Scientist: The target is an orphan protein from Gammaproteobacteria: MNNIELSESGNKLAEEIDRLACDYHIKSDQHEILKWEASILWAKSKDLIEDCGLLETLKDSTLLSKWGSYLVKEIPEVAIKVEEFHQHYNRIKSR

The starting binder is a nanobody, numbered sequentially rather than by an antibody scheme: DVQLQASGGGSVQAGGSLRLSCVASQNVDNFFEIGWYRQVPGSQRERVALIVGGKISYAGSVEGRFTISRDNAKNSIYLQMNNLKPEDSAVYYCRAFYRNLYWGQGTQVTVSS

The predicted pose of the binder on its target:
Amino acid sequence: MNNIELSESGNKLAEEIDRLACDYHIKSDQHEILKWEASILWAKSKDLIEDCGLLETLKDSTLLSKWGSYLVKEIPEVAIKVEEFHQHYNRIKSR
Amino acid sequence: DVQLQASGGGSVQAGGSLRLSCVASQNVDNFFEIGWYRQVPGSQRERVALIVGGKISYAGSVEGRFTISRDNAKNSIYLQMNNLKPEDSAVYYCRAFYRNLYWGQGTQVTVSS
């Protein structure tokens, strides 16, 4: 899967997750986490196409680790797709 | 659909202060990222100060001297620049990201020795 294909996949997943957030109360942890994850997926998908420095402040994996653990426990069906995307993204960016 | 208007640039002597403003066409909390970049002719734009997911981040060269803040009632962010150095001379841009990336027009900051 090349950068363009992975970017398109990330955008589509972000839209699905953004829509799923609407199924939860706006003040719930699930809503907040899903909106945050959708935003990260949009930012990473953009970064695959054009280096705009969007993720410079997110180089610290602590932020991603906090939300990833919560997703696995609370919304496991989403967590699998998100983890697969991030693994592909990291593989591309390590080259 | 998103518009950003930066202002407040000018000329000051080293050690001086300036405050930049950026007015957005919507609430600044709507953005995943909003903040300030700067560019010297012949170089790429570089990060200065950002609000990302509610957290503030500064470039090392400006930490302790620059402060980013927001005023949601005015759809605005600010950059307070203290103890300015000639190296801070640049065109300053505000930018925002949510789904798409948006840049404002630049405002010139010139710091003389």

How does it sit?

Colleague: All the structures and binding effects here are computed predictions, not laboratory measurements. The nanobody lies against a mostly helical surface. Its F32, in CDR1, nestles among target W36, S39, I40 and L58, and its V52, in CDR2, meets target T57. In CDR3, F97 contacts target W42, A43, K46 and L54, while Y98 and R99 also lean on that tryptophan. Binder R99 pairs with target E15, and binder R95 and L101 reach target C52.

Scientist: What does E33V/V52N do to the binder?

Colleague: Binder E33 grazes target L54, and V52 rests on target T57. The candidate scores far below the starting design, with no reliable pose. Putting a polar amide against threonine's methyl group may be costly, but either change could be responsible.

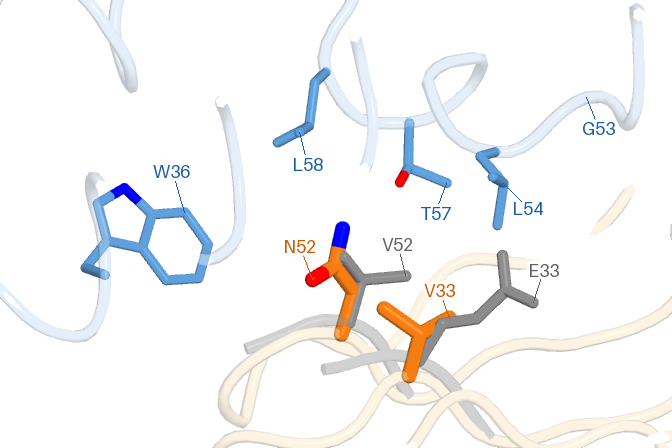
E33V/V52N overlaid on the earlier pose near target L54 and T57, with old side chains gray, new ones orange and target residues blue. Dashes in these pictures mark polar contacts in a single prediction; the text goes by what most predictions agree on, which may be fewer bonds.

Scientist: And V52H/R95L?

Colleague: Besides the valine on target T57, this replaces an arginine that hydrogen bonds to the backbone of target C52. The calculation strongly disfavors it and cannot place the binder with confidence. Leucine's side chain cannot donate that bond, and histidine may crowd the valine's site.

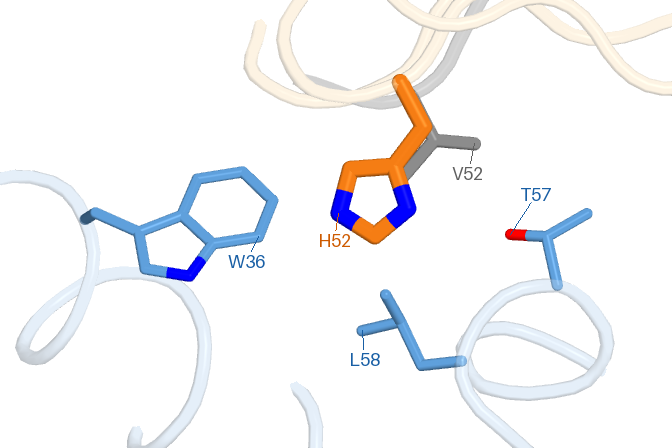
V52H overlaid on the earlier pose, with target W36, T57 and L58.

Scientist: What about L101D?

Colleague: Binder L101 lies against target C52. Aspartate is far inferior by the score, and no clear binding mode emerges. A carboxylate probably gives up water at this nonpolar contact without enough in return.

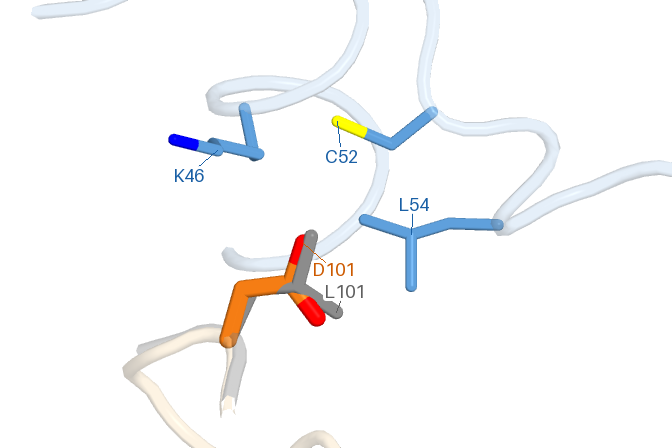
L101D superimposed on the earlier pose, beside target K46, C52 and L54.

Scientist: How does Y98Q fare?

Colleague: The binder's tyrosine leans on target W42. Glutamine scores far below it and leaves the placement uncertain. A flexible amide is likely a poor substitute for a broad ring against tryptophan.

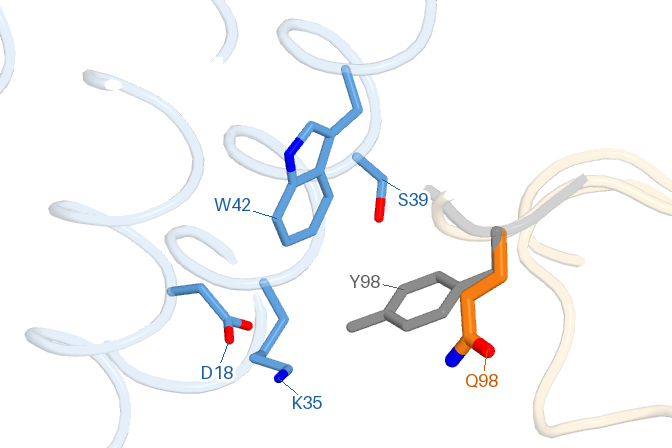
Y98Q overlaid on the earlier pose, near target K35, S39 and W42.

Scientist: And the same substitution in CDR1, F32Q?

Colleague: Binder F32 occupies the pocket formed by target W36, S39, I40 and L58. The change is heavily disfavored, with no dependable pose. That lining is largely hydrophobic and presumably leaves a buried amide short of partners.

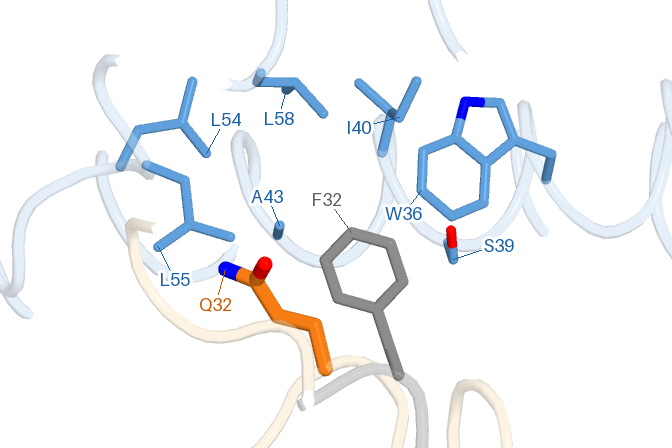
F32Q among target W36, S39, I40 and L58.

Scientist: What happens with D29Y/V52A?

Colleague: Binder D29, in CDR1, has no consistent partner, while V52 touches target T57. This candidate scores above the start and becomes the incumbent, the design that further changes build on. Y29 also lacks a steady contact, and A52 only brushes target W36, T57 and L63. Elsewhere, binder F32 and E33 now press on target L54, and binder K55 forms a salt bridge with target D60. The smaller alanine may let its neighbors settle closer, though the two changes are not separated.

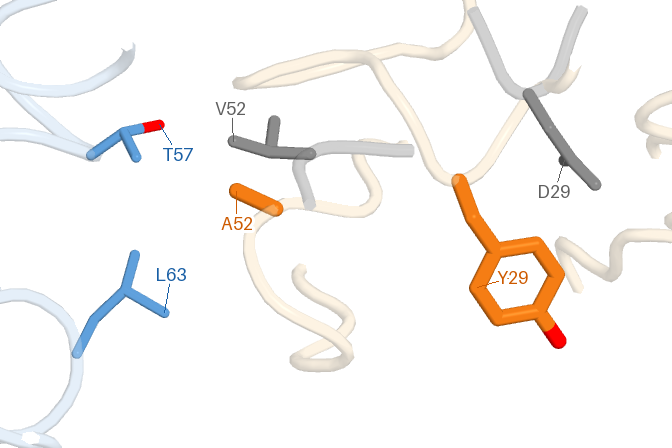
D29Y/V52A, shown with target T57 and L63.

Scientist: From there, what does F32L/Y98F do?

Colleague: Binder F32 now touches target A43, L54 and T57 as well as its original partners. Y98 rests on target W42 and hydrogen bonds to target K35. The pair is far inferior to the incumbent by the score, and its pose is unresolved. Both changes look conservative, but leucine may underfill the pocket, and phenylalanine lacks tyrosine's hydrogen-bonding hydroxyl.

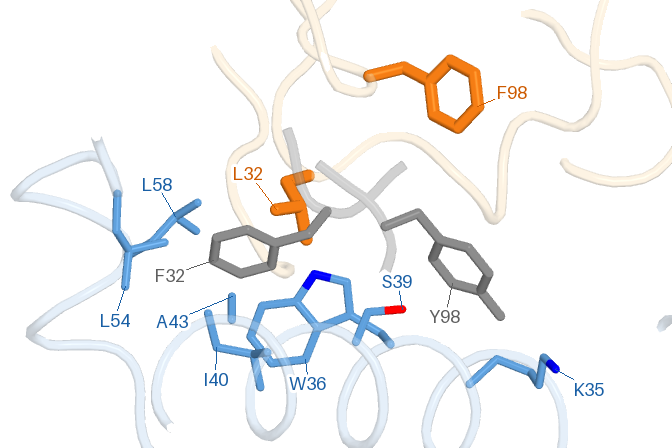
F32L/Y98F with target K35, W36, I40 and L54.

Scientist: How about Y98E?

Colleague: This replaces the same tyrosine, which touches target K35 and W42. The calculation disfavors it by a wide margin and finds no convincing arrangement. Glutamate could in principle pair with the lysine, but, as with glutamine, losing the ring seems to matter more.

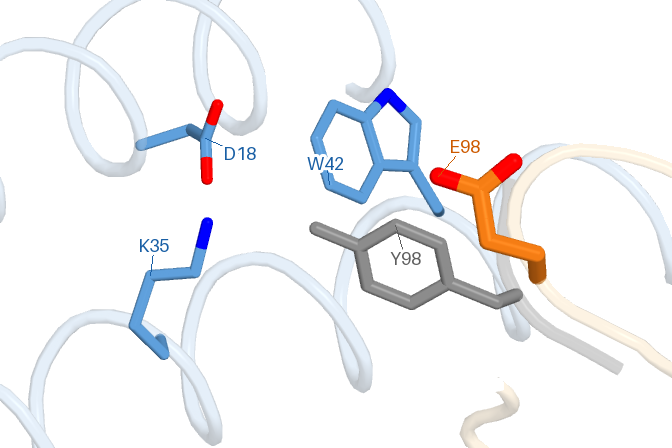
Y98E near target D18, K35 and W42.

Scientist: What comes of F97I/L101P?

Colleague: Binder F97 spans target W42, A43, K46 and L54, and L101 covers target C52. The candidate scores far below the incumbent, without a trustworthy pose. Isoleucine offers less surface than the ring, and proline may distort CDR3; either could explain it.

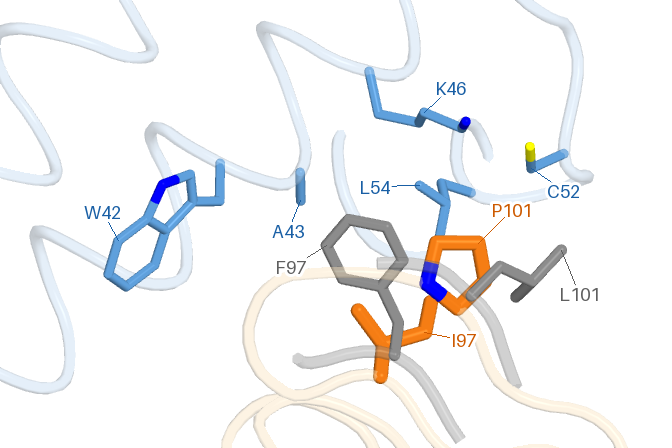
F97I/L101P overlaid on the earlier pose, with target W42, K46, C52 and L54.

Scientist: And F32Y/R99K?

Colleague: Binder F32 fills its pocket, and R99 lies along target W42. This pair is strongly disfavored. Y32 keeps target W36, S39 and L58 but loses I40, A43, L54 and T57, while K99 still meets target W42. Binder Y98 leaves that tryptophan, E33 loses a hydrogen bond to target T57, and K55 trades its salt bridge with target D60 for a hydrogen bond to its backbone. The added hydroxyl may keep the ring from seating fully, although the lysine could contribute.

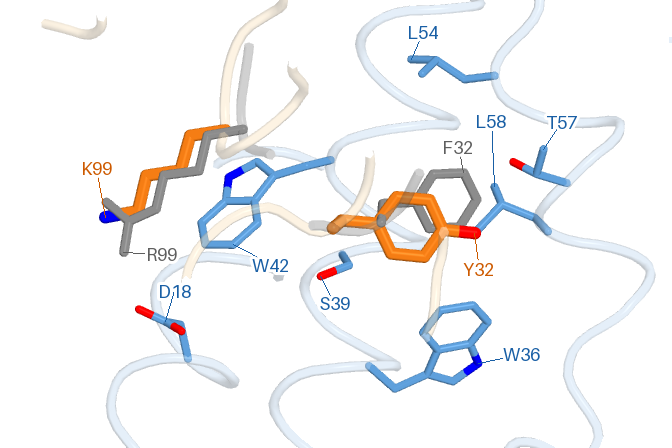
F32Y/R99K beside target W36, S39, W42 and L58.

Scientist: Where does F32W/R95T land?

Colleague: It alters the binder's pocket phenylalanine and the arginine bonded to the backbone of target C52. By the score it is greatly inferior, and the binder has no settled position. Tryptophan may be too bulky for the pocket, and threonine too short to reach the backbone.

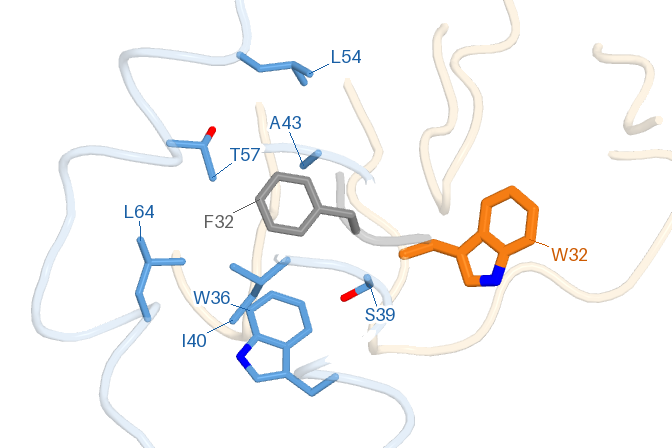
F32W superimposed on the earlier pose, among target W36, I40, A43 and L54.

Scientist: What about F32L/R99A?

Colleague: The pocket ring is replaced again, along with the arginine on target W42. The result scores far below the incumbent and yields no credible pose. Both side chains shrink, so lost packing is a plausible cause, with neither change singled out.

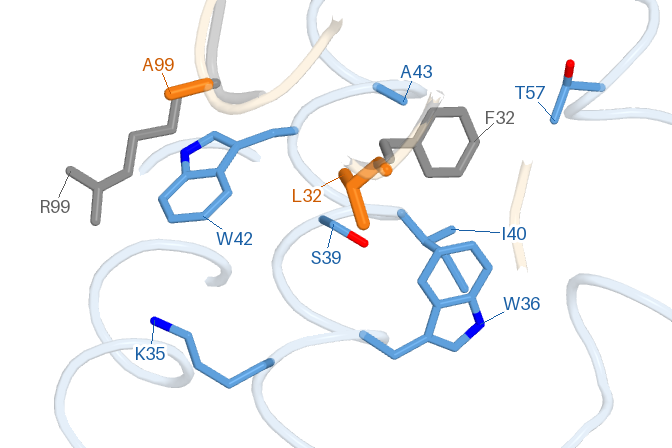
F32L/R99A overlaid on the earlier pose, with target W36, I40 and W42.

Scientist: How does F32T/Y98M compare?

Colleague: It removes two binder rings, one in the pocket and one against target K35 and W42. The candidate scores below the incumbent, and the pose shifts. T32 touches target W36 and hydrogen bonds to target S39, as does the backbone of M98 to that serine. Binder N27 and Y29 reach target I26, and Y29 also meets target K27. However, binder E33, R95 and F97 lose their respective contacts with target L54, C52 and W42. The new contacts apparently do not repay those losses.

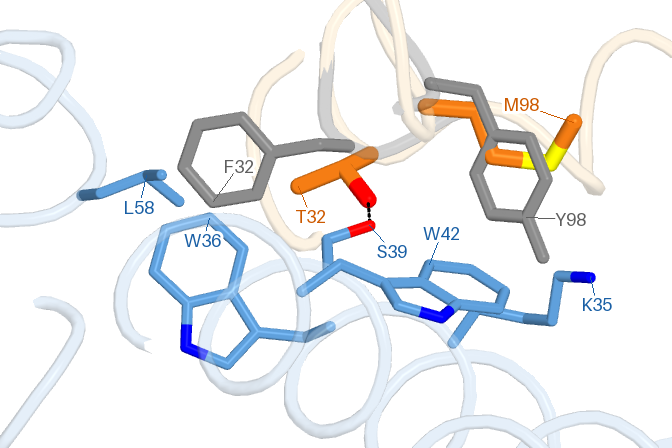
F32T/Y98M with the old binder laid onto the new pose, near target W36, S39 and W42.

Scientist: And Y29D/K55T?

Colleague: Binder Y29 has no steady partner. K55, in CDR2, lies against target D60 and L63, with a salt bridge to the former and a hydrogen bond to target T62. The calculation disfavors the pair. The restored D29 finds no partner either, and T55 only skims target D60 and L63. Losing lysine's charge and reach is the more visible explanation, though the reversion may matter too.

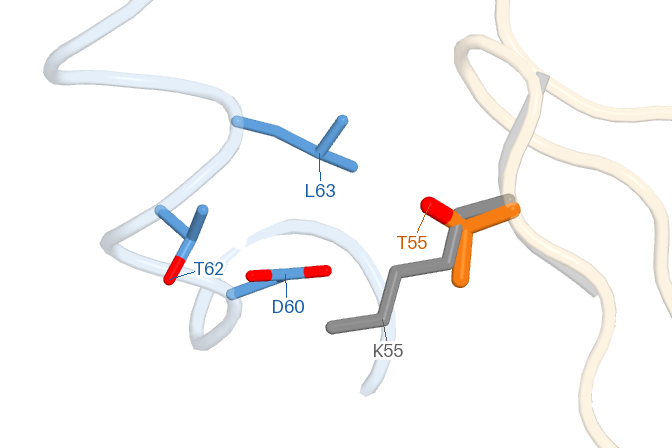
K55T with target D60, T62 and L63.

Scientist: What does K55R do?

Colleague: Here only the lysine touching target D60, T62 and L63 changes. Arginine is inferior by the score. It keeps the salt bridge and packing with target D60 but loses the other two partners, which suggests that shape matters here as well as charge.

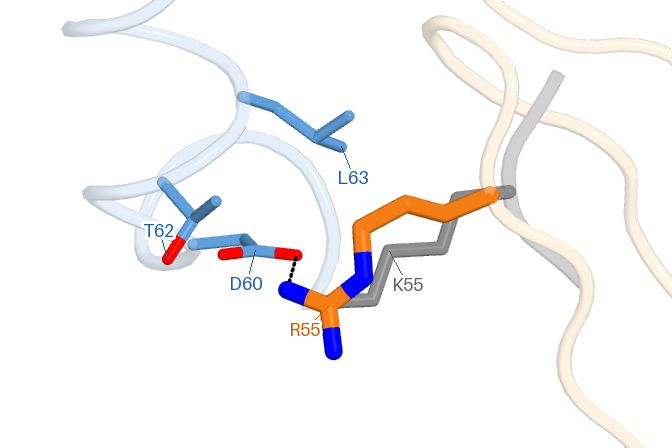
K55R beside target D60, T62 and L63.

Scientist: How about N30F?

Colleague: Binder N30, in CDR1, makes no lasting target contact. The change is favored by the calculation and joins the incumbent. F30 spreads across target H31, E32, K35 and W36. Binder Y29 gains a hydrogen bond to target E32 and A52 settles onto target T57, while binder F32 gives up target W36. The new ring probably helps by covering unused helix surface, including tryptophan and the nonpolar stems of charged side chains.

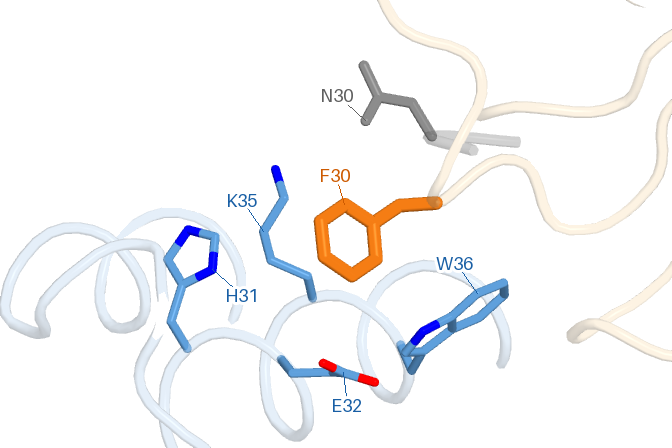
N30F with target H31, E32, K35 and W36.

Scientist: And G54F/N100D?

Colleague: Binder G54, in CDR2, just grazes target W36, and N100, in CDR3, hydrogen bonds to target K46. The candidate scores above the incumbent and replaces it. F54 lies against target K66 and W67, and D100 forms a salt bridge with target K46. Added aromatic burial and a complementary charge could each help, but their shares are unknown.

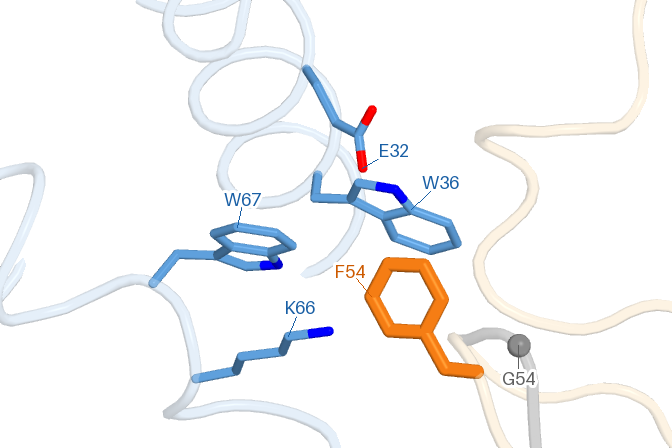
G54F near target W36, K66 and W67.

Scientist: Which design is best overall?

Colleague: The one carrying D29Y/N30F/V52A/G54F/N100D, which scores far above the start and has a confidently predicted interface: DVQLQASGGGSVQAGGSLRLSCVASQNVYFFFEIGWYRQVPGSQRERVALIAGFKISYAGSVEGRFTISRDNAKNSIYLQMNNLKPEDSAVYYCRAFYRDLYWGQGTQVTVSS

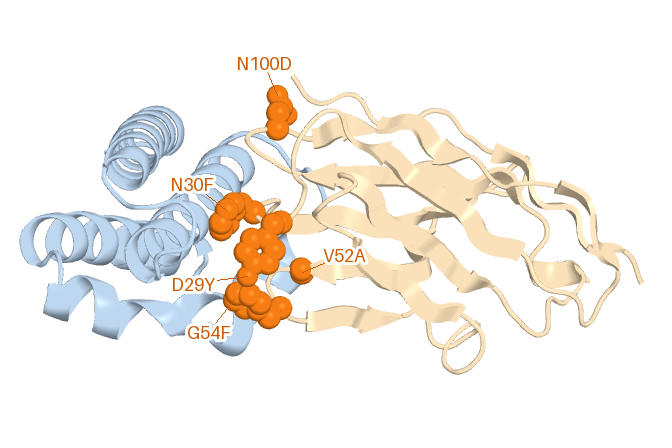
The whole final complex, with the target pale blue, the binder pale orange and side chains that differ from the start as orange spheres.

Scientist: So what does this target want from a binder?

Colleague: The predictions favor an aromatic core: binder F32 among target I40, A43, L54, T57 and L58, with binder F97 and Y98 against target W42. They also favor extending it with F30 over target H31, E32, K35 and W36, and keeping nonpolar L101 on target C52. Binder Y29, the small A52, F54 and D100 are supported only as parts of paired changes.

Around that core, the favored design matches charges. Binder K55, R99 and framework R47 pair with target D60, D18 and E56 respectively, and binder D100 pairs with target K46. Binder E33 hydrogen bonds to target T57, and R95 to the backbone of target C52.

For predicted binding, the clearest things to avoid in the binder are glutamine at 32, glutamine or glutamate at 98, aspartate at 101 and arginine at 55. Every candidate replacing F32 or Y98 is disfavored, even with another ring, although most carry a second change. The predictions favor preserving that core and adding contacts from loop positions that have few.